Side-chain changes in a minibinder against ribosomal protein uL6

The target is a eukaryotic protein containing the alpha-beta domain of uL6, a component of the large ribosomal subunit. Its site combines a strand surface with neighbouring loops and helical segments, and the binder meets it mainly through two helices. All structures and effects on binding described here are computed estimates, and none has been measured.

Target sequence: MKDIYKQDELAIPEGVTVNIKSRQVTVSGPRGELSKNLRHLNIEINVVGQKIKFIVHHGLRKHVACIRTVRSLVNNMIVGVTKGFEYKMRYVYAHFPINVVVSANGDAVEIRNFLGQKVVFNVKMHEGVTVASSSSQKDELVLTGNSLENVSQSAADIQQSCLVKNKDIRKFLDGIYVSERNVLESA

Starting binder, 64 residues: GEKDEAFAKQVIRIHVRRARREEPGISDEELLYFGKEFMMPQLAPLFESEEAAIDYLVRVVESQ

The two are predicted to dock like this:
């Protein structure tokens, strides 16, 4: 029987520990620790020396295509615990300035005066994500965290929270949008 | 292009996608009309020129 065999690998940088048990991947580094359960994937993941190997044995074409996605997921965990992720968001408005109030802990935002509306939009950050008003740029939020998944989802939640009611959405750009996606420097 | 132009391009992509989701039968001509009339005043200054901004809007509408 000749089946498709594919492998890929990812180097483990200094200061990072990767532990894999029962298809649960735990990545620890200077900024903290991330863990992800991959038990639903048909990909072998092993730590060999200073590398992580991803292997598909006897796999279908779709399982082979997943190997790159899994490698990227683990790489993002490594980047997260070593450097961290930062999303910047900018407010866009014509007439009614958007007022954003960041919670004391940086775990939530209140969005007020959107299109002059009285309703307040409340958006909670995902686990490990801190939001702050930019000190250097007007009308800007900065989201940071170790989990790219959580940082990006928190930004998406903010972007999608601003609901246009009883108006033609094609005529109004008002909103809070992702402007930059950065990897932070190691501290 | 710099950070401002990249940002404006992203806003254009998001807005066209939203408009199509809200009105699935909207024509390319309608999207271009609304983009030119209502997006360009705020977004065109972030491009090298208004022509560049309109060219990008056209590409987005025609490619999606």
């Amino acid at each position: 029987m000749k089946d498709i065999y594919k492998q890929d690998e990812l180097a483990i940088p200094e200061g990072v520990t990767v532990n894999i048990k029962s298809r649960q991947v735990t990545v620890s580094g200077p900024r903290g620790e991330l863990s992800k359960n991959l038990r639903h994937l048909n990909i072998e993941i092993n730590v060999v020396g200073q590398k992580i190997k991803f292997i598909v044995h006897h796999g279908l074409r779709k399982h082979v295509a997943c190997i790159r996605t899994v490698r990227s997921l683990v790489n993002n965990m490594i980047v997260g615990v070593t450097k961290g992720f930062e999303y910047k968001m900018r407010y866009v408005y014509a007439h009614f300035p958007i007022n954003v109030v960041v919670s004391a802990n940086g775990d939530a935002v209140e969005i007020r005066n959107f299109l002059g509306q009285k309703v307040v939009f409340n958006v909670k950050m995902h686990e490990g994500v801190t939001v702050a008003s930019s000190s250097s740029q007007k009308d800007e939020l900065v989201l940071t965290g170790n989990s790219l998944e959580n940082v990006s989802q928190s930004a998406a939640d903010i972007q999608q929270s601003c609901l246009v009611k009883n108006k033609d959405i094609r005529k109004f750009l008002d909103g809070i949008y992702v402007s930059e996606r950065n990897v932070l420097e190691s501290a | 292009g710099e950070k401002d132009e990249a940002f404006a391009k992203q806003v254009i992509r998001i807005h066209v996608r939203r408009a199509r989701r809200e009105e699935p039968g909207i024509s390319d001509e309608e999207l271009l009309y609304f983009g030119k009339e209502f997006m360009m005043p705020q977004l065109a200054p972030l491009f090298e020129s208004e022509e560049a901004a309109i060219d990008y809007l056209v590409r987005v509408v025609e490619s999606q």

At the start, the binder's first helix runs from the target's strand residues R90, V92 and Y177 to E180 toward target I169. Its second helix lies against target A94, R170, K171 and L173.

1. With Q10R and F34Y, the design wins on predicted affinity against the starting binder. In the first helix, Q10 hydrogen-bonds to the backbone of target V178, whereas R10 is notable for approaching the like-charged target R181. In the second, Y34 rests against target R170 and K171, as phenylalanine does. These contacts do not explain the gain, and neither mutation can be credited alone. Both are carried forward.

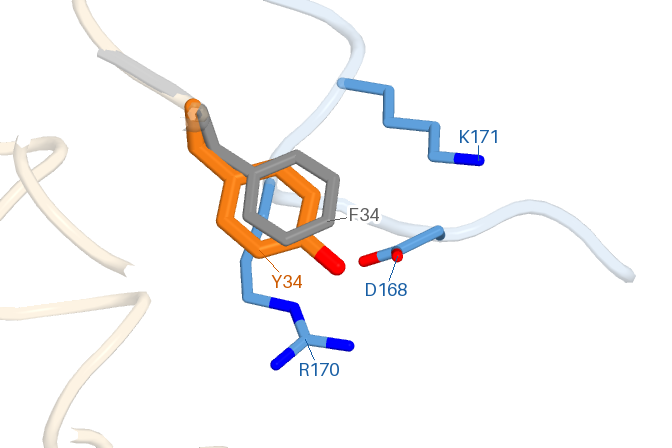
F34Y beside target D168, R170 and K171, with the old side chain gray, the new one orange and target residues blue. Here and below, any dashes link polar atoms that lie close in one sampled model; the text follows the consensus of the predictions, so the two can differ.

2. After F7Y and E22V, both in the first helix, the modelled interface is far less stable than in the best design so far. Y7 keeps the phenylalanine's contacts with target R90, V92 and Y177 to S179, adding a hydrogen bond to the R90 backbone. V22, like glutamate, touches target I169. The contacts show no obvious defect, though burying a hydroxyl or placing a beta-branched residue in a helix could be costly.

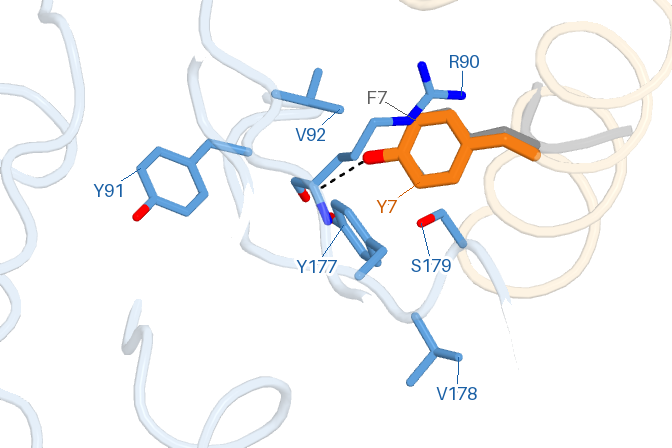
F7Y among target R90, Y91, V92, Y177, V178 and S179.

3. With F38Y alone, the predicted complex seems about as tightly bound. Either ring lies against target K171 from the second helix, while binder Q42 loses contact with target A94. The hydroxyl appears to add little, and the best design so far is unchanged.

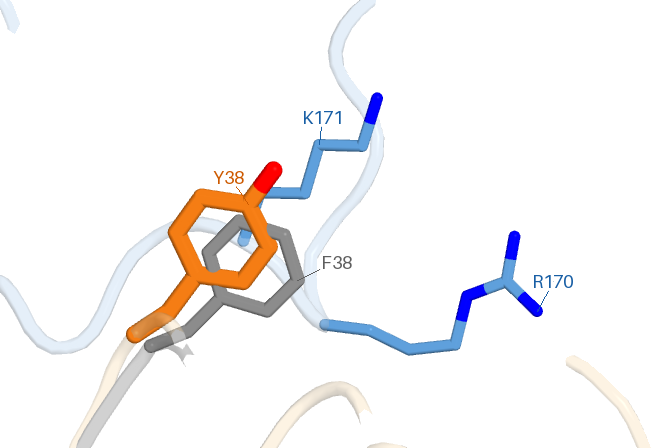
F38Y next to target R170 and K171.

4. If H15N and F38Y are made together, predicted binding goes up. In the first helix, N15 keeps the histidine's hydrogen bond to target Y177 and its contact with L173, but no longer packs against Y177. Y38 again meets target K171. Since F38Y alone makes little difference, H15N is the likelier source, perhaps because a smaller residue makes the same bond with less crowding. Both mutations are kept.

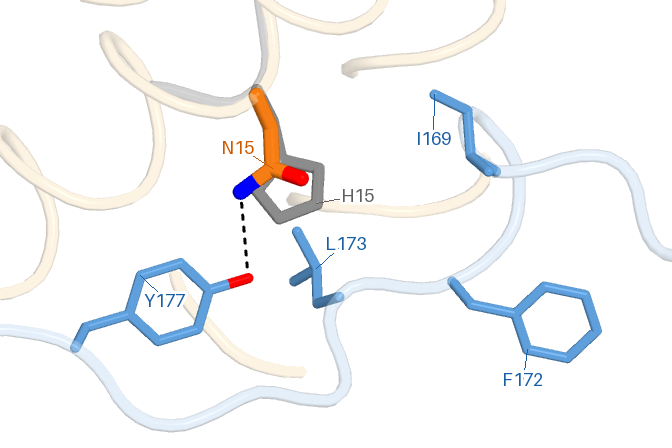
H15N with target I169, F172, L173 and Y177.

5. The Y34D and Q42Y design, set against the best so far, is predicted to be a much weaker binder. D34 forms a salt bridge with target R170 but gives up the tyrosine's packing against R170 and K171. Also in the second helix, Y42 still touches target A94 and L173 but lacks the glutamine's hydrogen bond to the Y93 backbone. The new charge pair apparently cannot offset these losses.

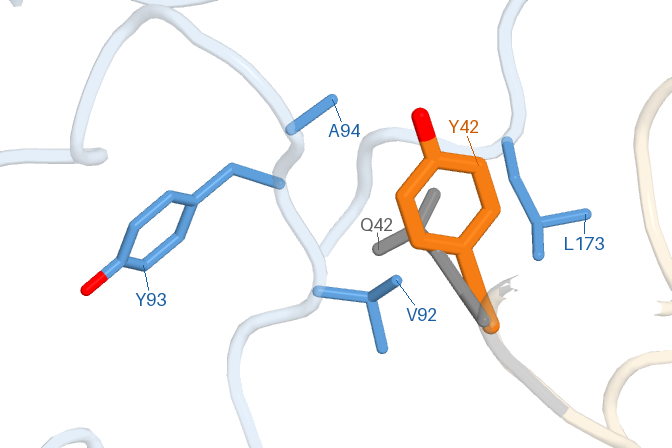
Q42Y beside target V92, Y93, A94 and L173.

6. When it comes to E23K, computed binding gets better. This loop residue exchanges a salt bridge with target R170 for packing against K167 and a hydrogen bond to its backbone. Binder N15, R18 and A19 all gain contact with target F172, while N15 leaves target L173 and R18 loses hydrogen bonds to Q159 and Y177. The benefit plausibly comes from this wider settling around an aromatic ring. E23K joins the best design so far.

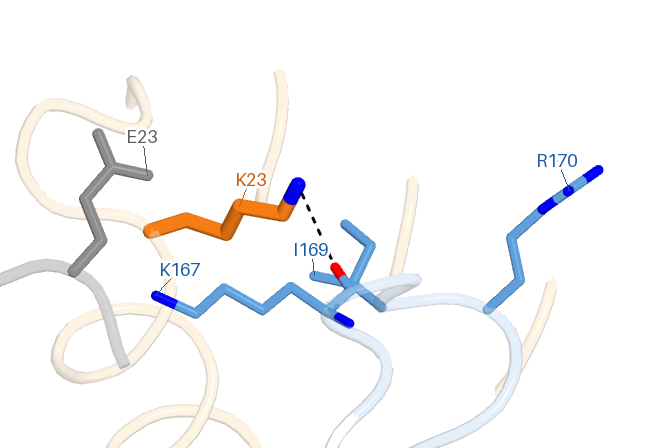
E23K near target K167, I169 and R170.

7. Against that design, the N15S and R18K variant loses heavily on predicted affinity. Both new residues hydrogen-bond to the backbone of target F172, and K18 takes over the bond to Y177 from position 15. However, S15 no longer packs against F172, K18 lacks the arginine's contact with target L163, and binder K23 loses its bond to target K167. Lost packing may outweigh the new polar contacts.

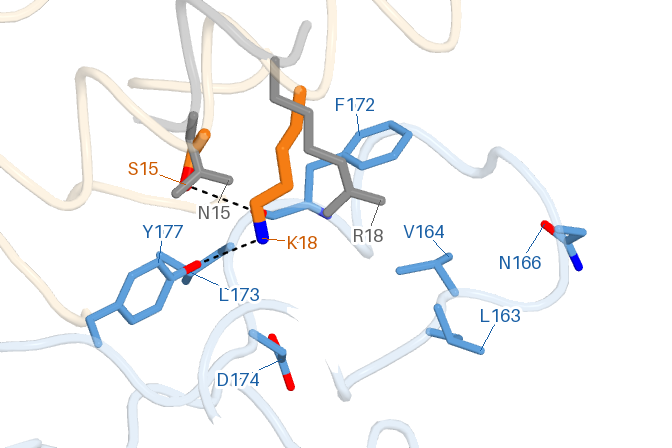
N15S and R18K with target L163, V164, N166, F172, L173, D174 and Y177.

8. After I26M and Y34Q, the modelled interface is about as stable as before. In the binder's loop, M26 makes a fuller contact with target I169, which isoleucine only grazes. Y34 by now lies against target I169 and R170, and Q34 retains only I169. A gain and a loss may cancel, or both may be minor. Neither mutation is kept.

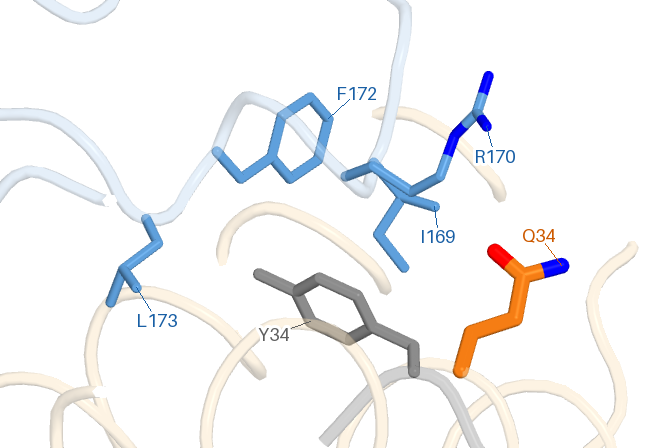
Y34Q beside target I169, R170, F172 and L173.

9. With E22D, the predicted complex seems more loosely bound. The shorter acid still touches target F172 and adds K167, but neighbouring binder K23 loses its hydrogen bond to the K167 backbone. As the charge is unchanged, the cause may be this local disturbance or aspartate's poorer fit to a helix.

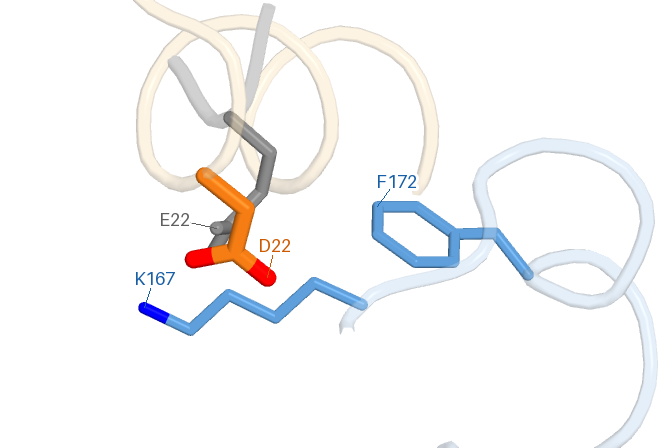
E22D with target K167 and F172.

10. If F7N and Y38R are introduced, predicted binding goes down sharply. The variant cannot be placed reliably on the target, so its contacts are unknown. Chemically, asparagine removes the broad ring that covers the target's strands, while arginine puts a positive charge where Y38 meets target R170. Either could be damaging.

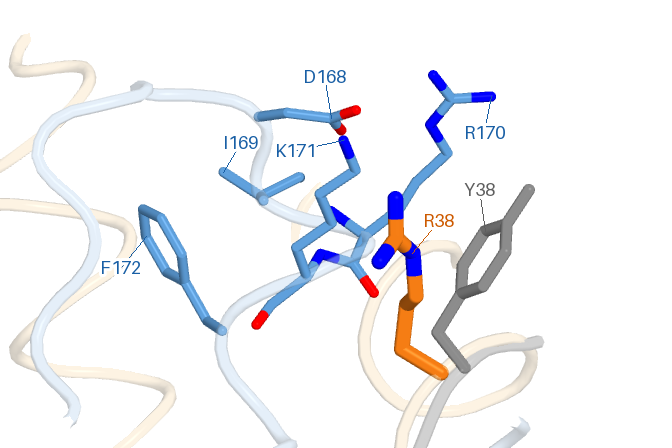
Y38R, with the variant laid onto the earlier design's pose, near target D168, I169, R170, K171 and F172.

11. The R18V and Q42L design is expected to be a far weaker binder than the best so far. V18 touches target F172 but not L163, and L42 keeps target A94 and L173 but loses Y93. Binder N15, Y34 and L43 also lose contacts, with target F172, R170 and L173 respectively. Greater hydrophobicity seems a poor substitute for the reach of the original side chains.

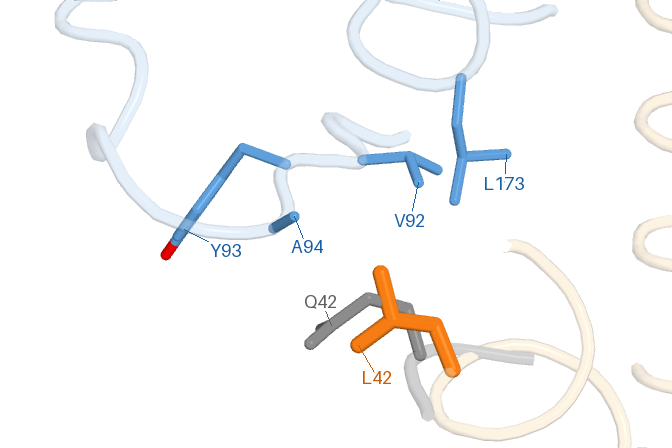
Q42L beside target V92, Y93, A94 and L173.

12. For F7Y with R18Q, computed binding gets much worse. No dependable binding arrangement emerges, so new contacts cannot be assigned. Glutamine shortens and neutralises the side chain spanning target L163 and F172. F7Y also appears in design 2, which casts suspicion on the hydroxyl without isolating it.

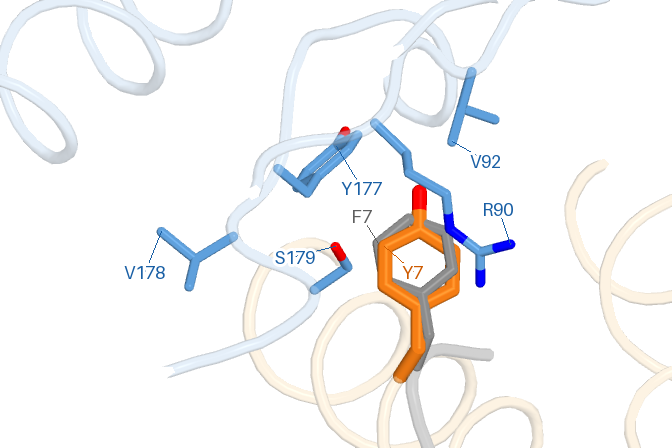
F7Y with target R90, V92, Y177, V178 and S179.

13. The K3W and F7V design loses by a wide margin on predicted affinity, and its position on the target is uncertain. Near the start of the first helix, tryptophan cannot reproduce the lysine's salt bridge with target E180. Valine is hydrophobic, but probably too small to cover the strand surface beneath F7.

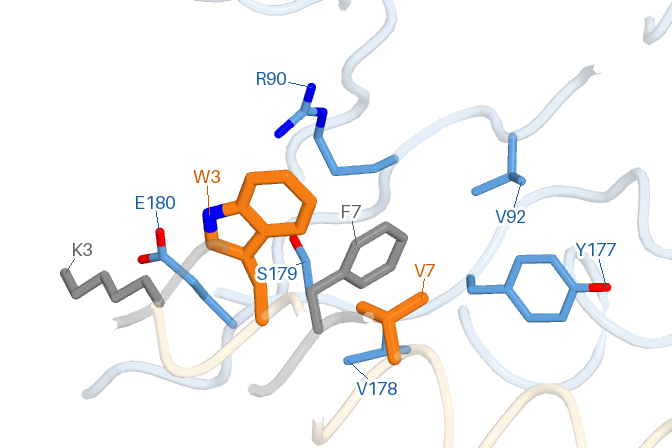
K3W and F7V with target R90, V92, Y177, V178, S179 and E180.

14. After I14M and Y34W, the modelled interface is less stable. In the first helix, M14 keeps the isoleucine's contact with target Y177 and extends to Q159. W34 stays against target I169 and hydrogen-bonds to its backbone, but leaves R170. Design 8 tolerates losing that contact, so the explanation may lie in the tryptophan's bulk or the methionine's flexibility.

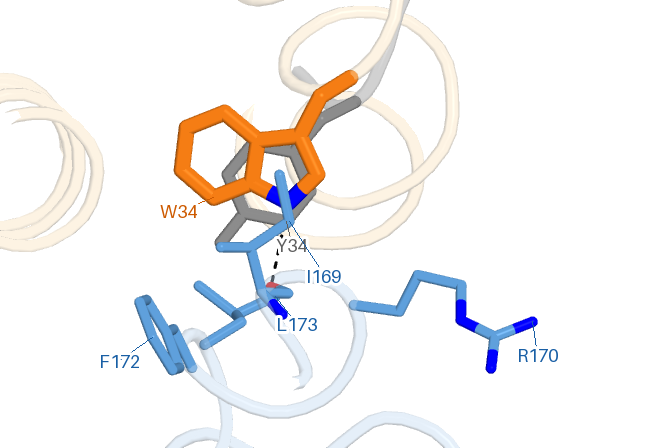
Y34W near target I169, R170, F172 and L173.

15. With K23Q and Y38N, the predicted complex seems much more loosely bound. Q23 hydrogen-bonds to target R170 instead of K167. N38 replaces ring packing against R170 with a bond to its backbone and a contact with target K171. Binder N15, R18 and A19 all lose target F172, which suggests that the arrangement gained in design 6 comes undone.

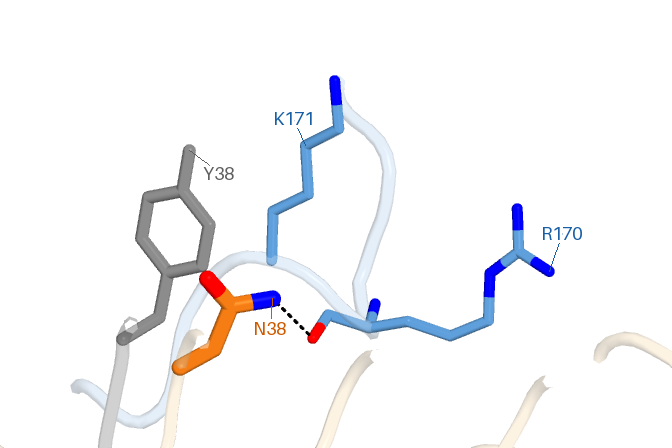
Y38N beside target R170 and K171.

16. If K3Y and V11M are made, predicted binding falls steeply. Y3 gives up the salt bridge with target E180, touching R90 and hydrogen-bonding to the Y91 backbone instead. M11 extends the valine's contact with target Y177 to V92 and L173. Binder K23 loses its bond to target K167, so the bulkier residues may shift the first helix, besides costing a charge pair.

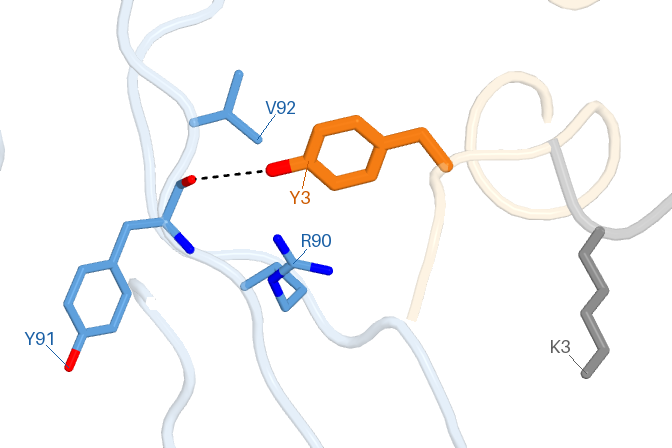
K3Y, with the old binder laid onto the new pose, near target R90, Y91 and V92.

17. The N15R and L43I design is predicted to be a much weaker binder than the best so far. R15 keeps the bond to target Y177, adds bonds to the I169 and F172 backbones, and packs against L173 and Y177 instead of F172. In the second helix, I43 touches target L173 as leucine does. Binder R18, A19 and E22 lose F172, and K23 approaches the like-charged target R170. The long arginine plausibly displaces its neighbours.

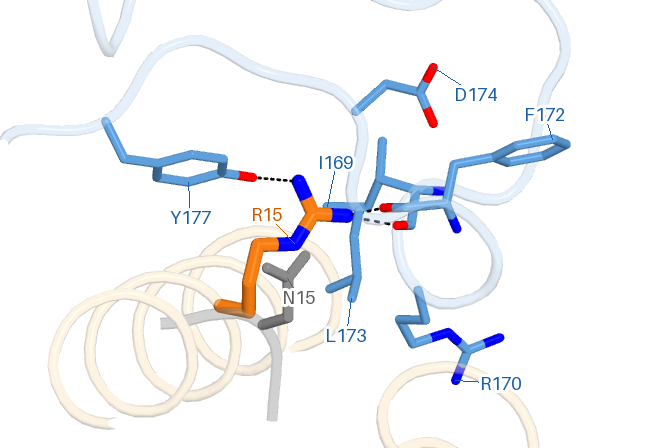
N15R among target I169, R170, F172, L173, D174 and Y177.

The best design overall is design 6, which carries Q10R, H15N, E23K, F34Y and F38Y. It is predicted to bind far better than the starting binder, with a confidently modelled interface.

Final binder: GEKDEAFAKRVIRINVRRARREKPGISDEELLYYGKEYMMPQLAPLFESEEAAIDYLVRVVESQ

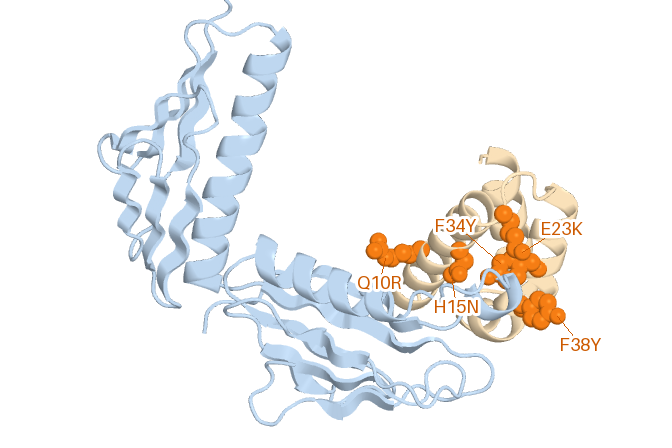
The final complex, with the target pale blue, the binder pale orange and side chains that differ from the start as orange spheres.

The predictions favor a binder that covers two patches of this target. On the strands, they favor phenylalanine at binder position 7, with V11 and I14 against target Y177. Binder K3 and D4 flank this patch with salt bridges to target E180 and R90, and R10 bonds to the V178 backbone. Around target F172, they favor a compact asparagine at 15 that bonds to Y177, a long arginine at 18 that reaches L163, alanine at 19, glutamate over aspartate at 22, and lysine at 23 against K167. In the second helix, Y34 and Y38 cover target I169 and R170, while Q42 and L43 meet L173. Position 34 appears to tolerate glutamine, at least alongside M26.

The predictions disfavor designs that replace F7, K3, R18 or Q42, or that pull the first helix away from target F172, although most of this evidence comes from paired mutations. Added hydrogen bonds and salt bridges repeatedly fail to improve modelled binding when they come at the expense of existing packing.